# A nanobody against the protein component of ribonuclease P

The surface covered by this nanobody (VHH) lay on the ribonuclease P protein component from Actinomycetota. It comprised the C-terminal helix and tail, the end of a second helix with its following loop, and a nearby strand.

Target sequence: MLARENRLRTAEDFRSTMKHGRKATNQHLVIYLNRVDSPHPPRFGFVVAKTVGSAVQRNLVKRRSRAAIRERLSSFQTGDSLVLRALPGLPGLSWNEFLEELDQSLAKLAVSEIR

Starting nanobody: QVQLQESGGGLVQPGGSLRLSCAASGFTDKYAESYWVRQAPEKGLEWVSTIGGKRGSTYYKDSVKGRFTVSRDNAKNTLYLQMNSLKPEDAAQYYCARVQRSPDGTKRTIYRGQGTQVTVSS

In silico complex, binder last:
Amino acid sequence: MLARENRLRTAEDFRSTMKHGRKATNQHLVIYLNRVDSPHPPRFGFVVAKTVGSAVQRNLVKRRSRAAIRERLSSFQTGDSLVLRALPGLPGLSWNEFLEELDQSLAKLAVSEIR
Amino acid sequence: QVQLQESGGGLVQPGGSLRLSCAASGFTDKYAESYWVRQAPEKGLEWVSTIGGKRGSTYYKDSVKGRFTVSRDNAKNTLYLQMNSLKPEDAAQYYCARVQRSPDGTKRTIYRGQGTQVTVSS
Repeated sequence: MLARENRLRTAEDFRSTMKHGRKATNQHLVIYLNRVDSPHPPRFGFVVAKTVGSAVQRNLVKRRSRAAIRERLSSFQTGDSLVLRALPGLPGLSWNEFLEELDQSLAKLAVSEIR
Repeated sequence: QVQLQESGGGLVQPGGSLRLSCAASGFTDKYAESYWVRQAPEKGLEWVSTIGGKRGSTYYKDSVKGRFTVSRDNAKNTLYLQMNSLKPEDAAQYYCARVQRSPDGTKRTIYRGQGTQVTVSS
């Protein structure tokens, strides 16, 4: 699914990404992206609180998020750290609705990189 | 060196249509993620649509969904935006943008062209 070197590991990594990263908010998810000059491969983390749904629903969101990010690795570079934070309602979206929110959020962040 | 050149802008009445083109050269990945963005006077760049990947998946800003269609012709290295049912709020300078990755794949840069003007007069 998503390779181990592409996973955020520590609570500090999550906190740093959400504190220092650029943020894009959608109706059912928030994306944080912190881009630094570092040799590490892009790393991804997923925050899915109990308020998002049952354990089954939260696992579905995590699986979908990992699969979607794996297909979009070319959108990221060395030194990137990304956190996807799920909001209530996200498990109820269709696969295509989920991808639309994710890709709209990623596009908003990409546009801020255009000079 | 990479280059992007937009064309096809102009003056149209509300409800009209325009087709924008974006010729690309010098990019290394023919499936690179590409965007249409726009800028109205005294506003920042606004994302309009994305096309990317080998499958050519497309995504749109909510306010243009159903009216605009992004497409590409990989043989001509050209990106298109078909704009139908144009509204005064769509008036802007339109730019295409495209990802270029460094040779070792570790860095990416997003380049844009000089843009083409779309004017919608009521």

Every structure and binding outcome described here was computed rather than measured. Numbering is sequential along each chain and follows no antibody scheme. Target residues are labelled as such; all others belong to the nanobody.

## Arginine 108 to glutamine

Changing arginine 108 to glutamine in the starting design was predicted to weaken binding greatly. In CDR3, Arg108 had formed a salt bridge with target Glu113, hydrogen-bonded to the backbone of target Ser75 and lain along the adjoining loop. Glutamine is shorter and uncharged, which probably cost these contacts, although no reliable complex emerged.

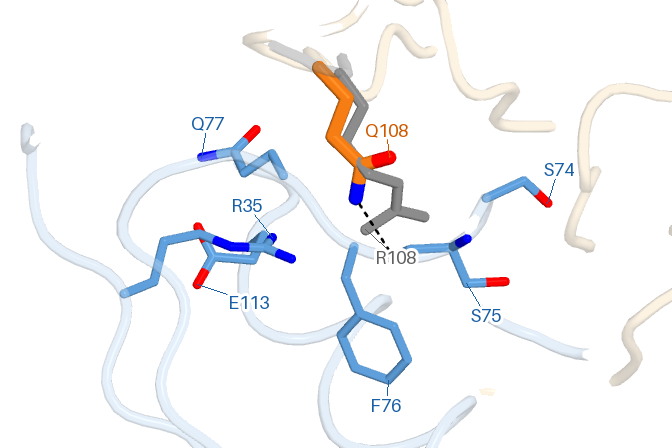
Arginine 108 (gray) to glutamine (orange), with target residues in blue, including Ser75, Gln77 and Glu113. The close-ups each come from a single predicted structure, whose polar contacts are dashed; a bond that most other predictions lack is treated as absent in the text.

## Tyrosine 35 to arginine

Tyrosine 35 to arginine came out far behind the start in the prediction. This CDR1 ring had rested on target Ala110, a nonpolar spot on the helix that plausibly suited a charge poorly. The variant's placement was uncertain.

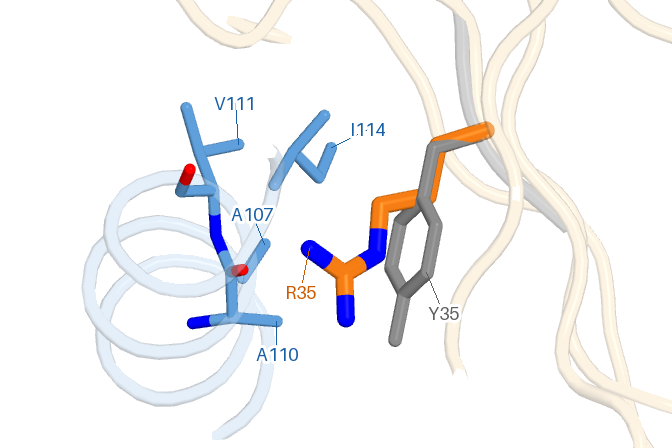
Tyrosine 35 to arginine, overlaid on the earlier pose, with target Ala107, Ala110, Val111 and Ile114.

## Alanine 97 to valine and arginine 108 to histidine

Together, alanine 97 to valine and arginine 108 to histidine were expected to hurt badly. Ala97 in CDR3 had touched target Ile114, and histidine lacks the reach and dependable charge that Arg108 had offered target Glu113. No trustworthy structure resulted, and the two effects could not be separated.

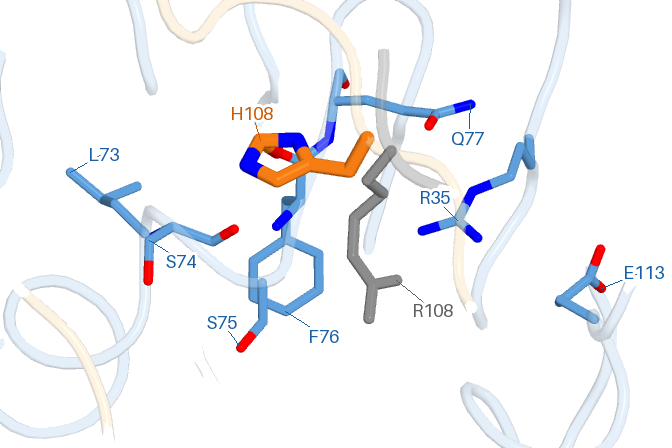
Arginine 108 to histidine, with target Ser75, Gln77 and Glu113.

## Alanine 97 to asparagine

With alanine 97 changed to asparagine, the nanobody was predicted to bind much more weakly. Its position was unresolved, but a larger, polar amide was probably a poor substitute for a methyl group against target Ile114.

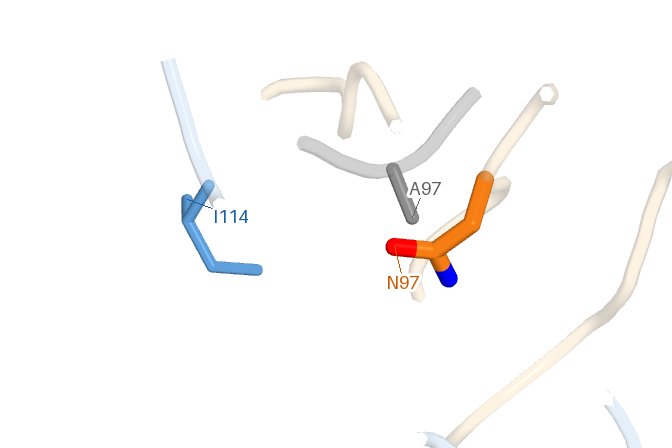
Alanine 97 to asparagine, with target Ile114.

## Tyrosine 35 to asparagine and arginine 55 to threonine

The prediction put tyrosine 35 to asparagine, combined with arginine 55 to threonine, far behind the start. Tyr35 had covered target Ala110, whereas Arg55 in CDR2 had no consistent partner. Loss of the ring seemed the likelier cause, but neither change was isolated and the complex was poorly defined.

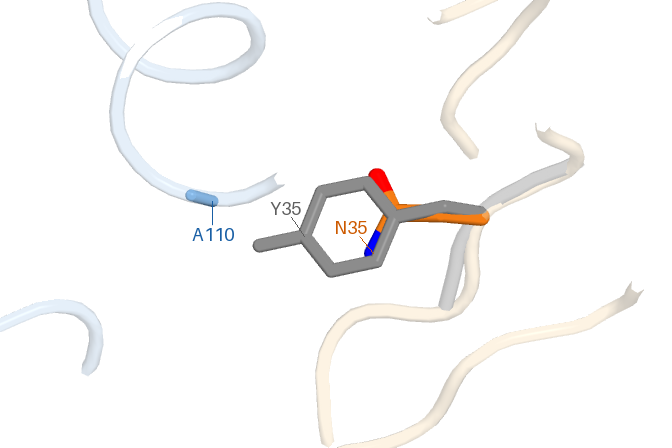
Tyrosine 35 to asparagine, overlaid on the earlier pose, with target Ala110.

## Tyrosine 59 to arginine

Tyrosine 59 to arginine was expected to hurt severely. In CDR2, Tyr59 had leaned on target Asp103 and hydrogen-bonded to both it and target Arg72. Arginine could in principle pair with the aspartate, but no convincing arrangement appeared, suggesting that the ring's shape mattered.

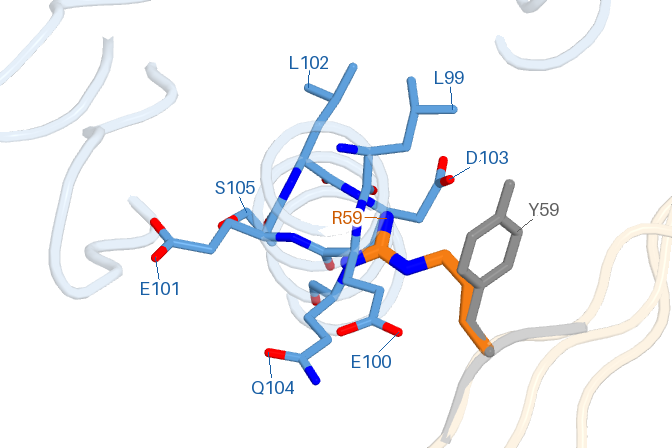
Tyrosine 59 to arginine, overlaid on the earlier pose, with target Glu100, Asp103 and Gln104.

## Tyrosine 35 to phenylalanine

The design changing tyrosine 35 to phenylalanine was predicted to bind more tightly and became the running best. The ring stayed on target Ala110, while framework Leu45 lost its contact with target Ile114. Removing the hydroxyl may have spared the cost of burying a polar group against a nonpolar surface.

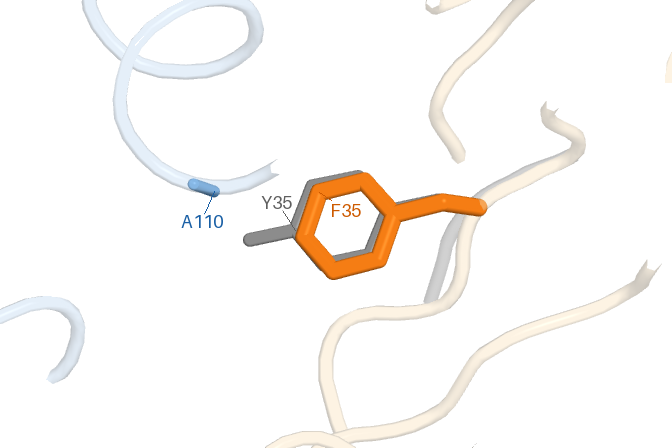
Tyrosine 35 to phenylalanine, with target Ala110.

## Arginine 108 to asparagine

Arginine 108 to asparagine fell far behind the Phe35 design in the prediction. As with glutamine, no dependable complex was obtained. A short, neutral amide presumably could not both span target Ser75 and Gln77 and replace the salt bridge to target Glu113.

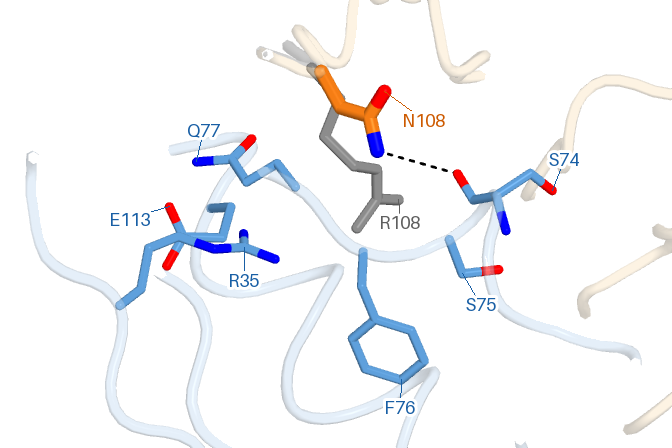
Arginine 108 to asparagine, with target Ser75, Gln77 and Glu113.

## Arginine 101 to lysine and threonine 106 to serine

Much weaker binding was predicted for arginine 101 to lysine with threonine 106 to serine, both in CDR3. Lys101 kept the hydrogen bonds to the backbone of target Ser74 and Phe76, and Ser106 kept the backbone pairing with target Thr78. Only the packing of Arg101 against target Ser74 disappeared, which hardly explained so large a loss. Neither change could be blamed alone.

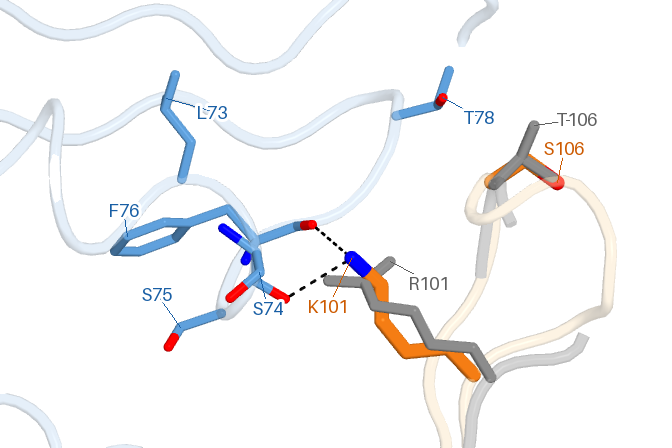
Arginine 101 to lysine and threonine 106 to serine, with target Ser74, Phe76 and Thr78.

## Arginine 55 to tyrosine

Arginine 55 to tyrosine came out behind the running best in the prediction. Arg55 had only grazed target Glu71, and tyrosine found no lasting contact. A loose charge attraction may have been lost.

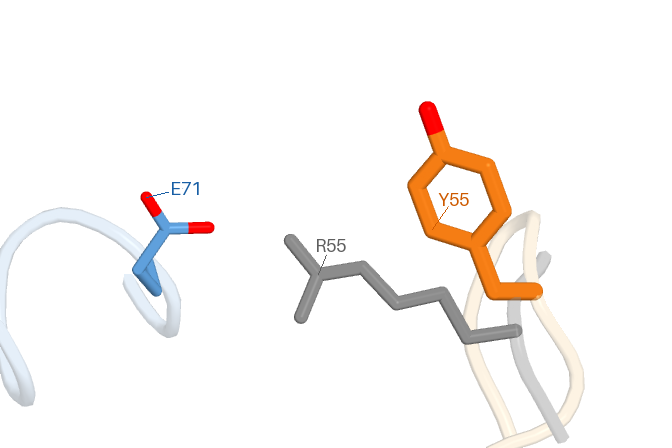
Arginine 55 to tyrosine, with target Glu71.

## Alanine 97 to valine

On its own, alanine 97 to valine was expected to hurt greatly. Val97 still met target Ile114, but Leu45 replaced Val37 against that residue. Lys107 lost its salt bridge to target Asp37, and Thr109 left target Arg115. Glu33 gained a hydrogen bond to target Ser75 but approached the like charge of target Asp103. The added bulk apparently shifted the wider interface.

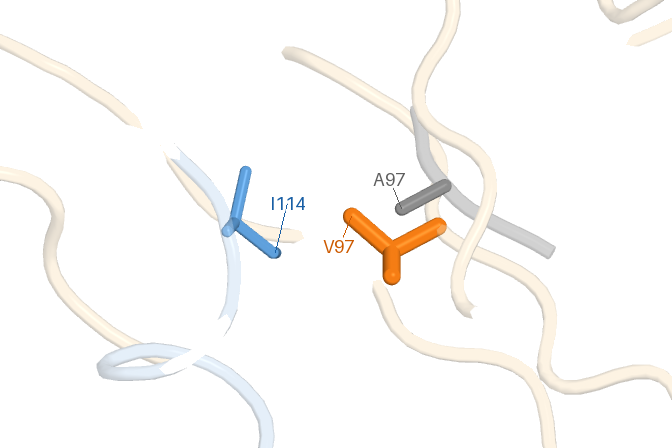
Alanine 97 to valine, with target Ile114.

## Isoleucine 110 to methionine

Changing isoleucine 110 to methionine gave a design predicted to bind far more weakly. Ile110 in CDR3 had nestled against target Glu113 and Ile114, its backbone paired with that of target Arg115. Flexible, unbranched methionine may have supported this arrangement less well, though the variant could not be placed reliably.

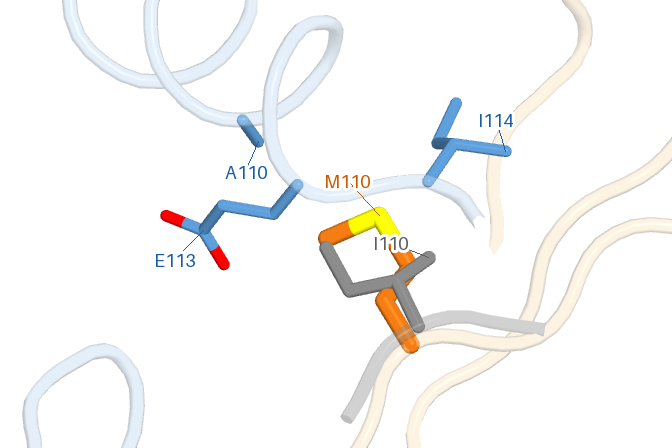
Isoleucine 110 to methionine, overlaid on the earlier pose, with target Ala110, Glu113 and Ile114.

## Phenylalanine 35 to valine

In the prediction, phenylalanine 35 to valine finished far behind. Valine no longer reached target Ala110 and merely brushed target Ile114, while Thr109 lost contact with target Arg115. Nonpolar character alone seemed insufficient without the size of a ring.

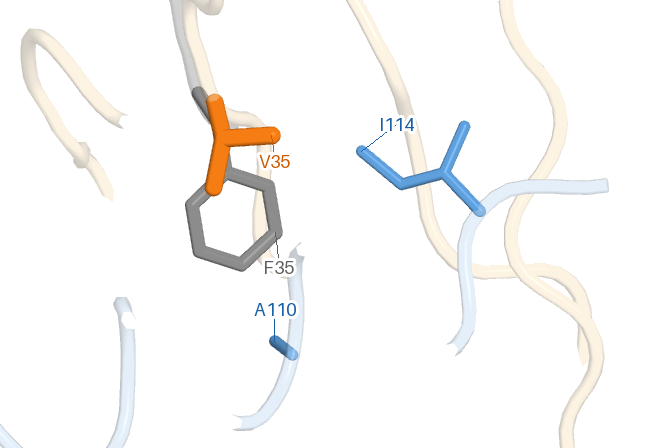
Phenylalanine 35 to valine, with target Ala110 and Ile114.

## Glycine 52 to arginine and threonine 106 to histidine

Glycine 52 to arginine with threonine 106 to histidine came out ahead in the prediction, and both joined Phe35 in the running best. Where glycine had made no steady contact, Arg52 in CDR2 formed a salt bridge with target Asp103 and lay against target Arg72 despite their like charges. His106 retained the backbone pairing with target Thr78 and added packing and another hydrogen bond there. Either change, or both, could have supplied the gain.

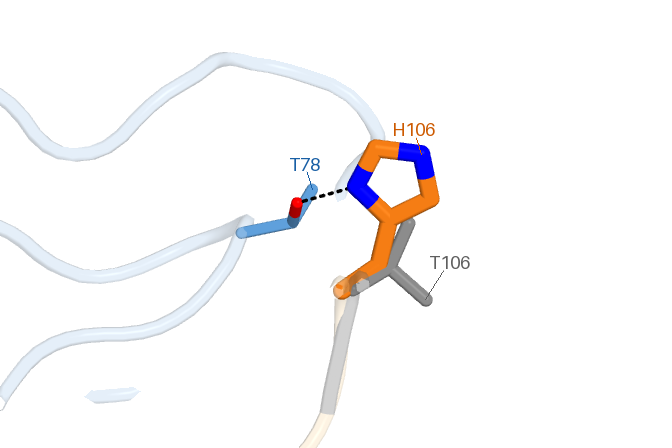
Threonine 106 to histidine, with target Thr78.

## Arginine 52 to methionine

Arginine 52 to methionine was predicted to bind much more weakly than the new running best. Methionine lost the salt bridge to target Asp103 and only skimmed target Arg72 and Ser75. Elsewhere, Thr109 and Ile110 lost contacts with target Arg115, while Leu45 met target Ile114 and Tyr59 met target Glu100. A long side chain here apparently needed its charge to be useful.

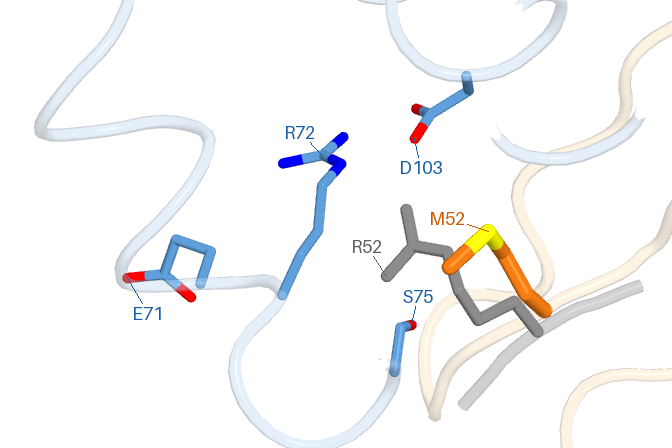
Arginine 52 to methionine, with target Arg72, Ser75 and Asp103.

## Tyrosine 59 to phenylalanine

Tyrosine 59 to phenylalanine was expected to help and was carried forward. The ring remained against target Asp103 but gave up its hydrogen bond to it. With Arg52 already engaging that carboxylate, the hydroxyl may have been dispensable, although the contacts did not explain the gain itself.

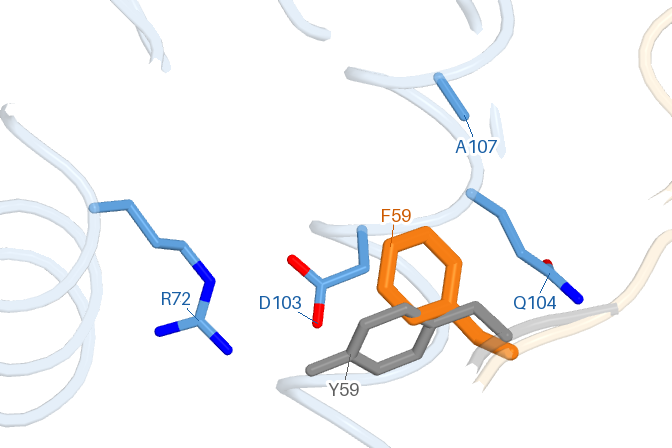
Tyrosine 59 to phenylalanine, with target Arg72, Asp103, Gln104 and Ala107.

## The resulting design

The best design overall combined tyrosine 35 to phenylalanine, glycine 52 to arginine, tyrosine 59 to phenylalanine and threonine 106 to histidine. It was predicted to bind far more tightly than the start, with a confidently modelled interface.

Final nanobody: QVQLQESGGGLVQPGGSLRLSCAASGFTDKYAESFWVRQAPEKGLEWVSTIRGKRGSTFYKDSVKGRFTVSRDNAKNTLYLQMNSLKPEDAAQYYCARVQRSPDGHKRTIYRGQGTQVTVSS

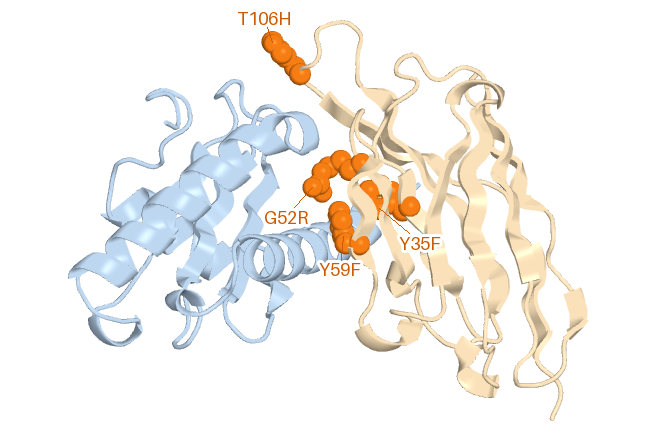
The final complex, with the target pale blue, the nanobody pale orange and side chains differing from the start as orange spheres.

## What this target wants from a binder

Around target Ala110 and Ile114, the predictions favored closely fitted nonpolar side chains: phenylalanine at nanobody position 35, small alanine at 97 and branched isoleucine at 110. Framework Val37 and Trp47 extended this packing but were never varied.

At the polar part of the site, they favored arginine at 52 and 108, paired with target Asp103 and Glu113 respectively, and a phenyl ring at 59. Arg101 and His106 held the backbone from target Ser74 to Thr78, though neither position was tested alone.

The predictions argued against removing either ring, enlarging Ala97, putting methionine at 110, or exchanging the salt-bridging arginines for neutral residues. Even conservative substitutions could carry large predicted costs.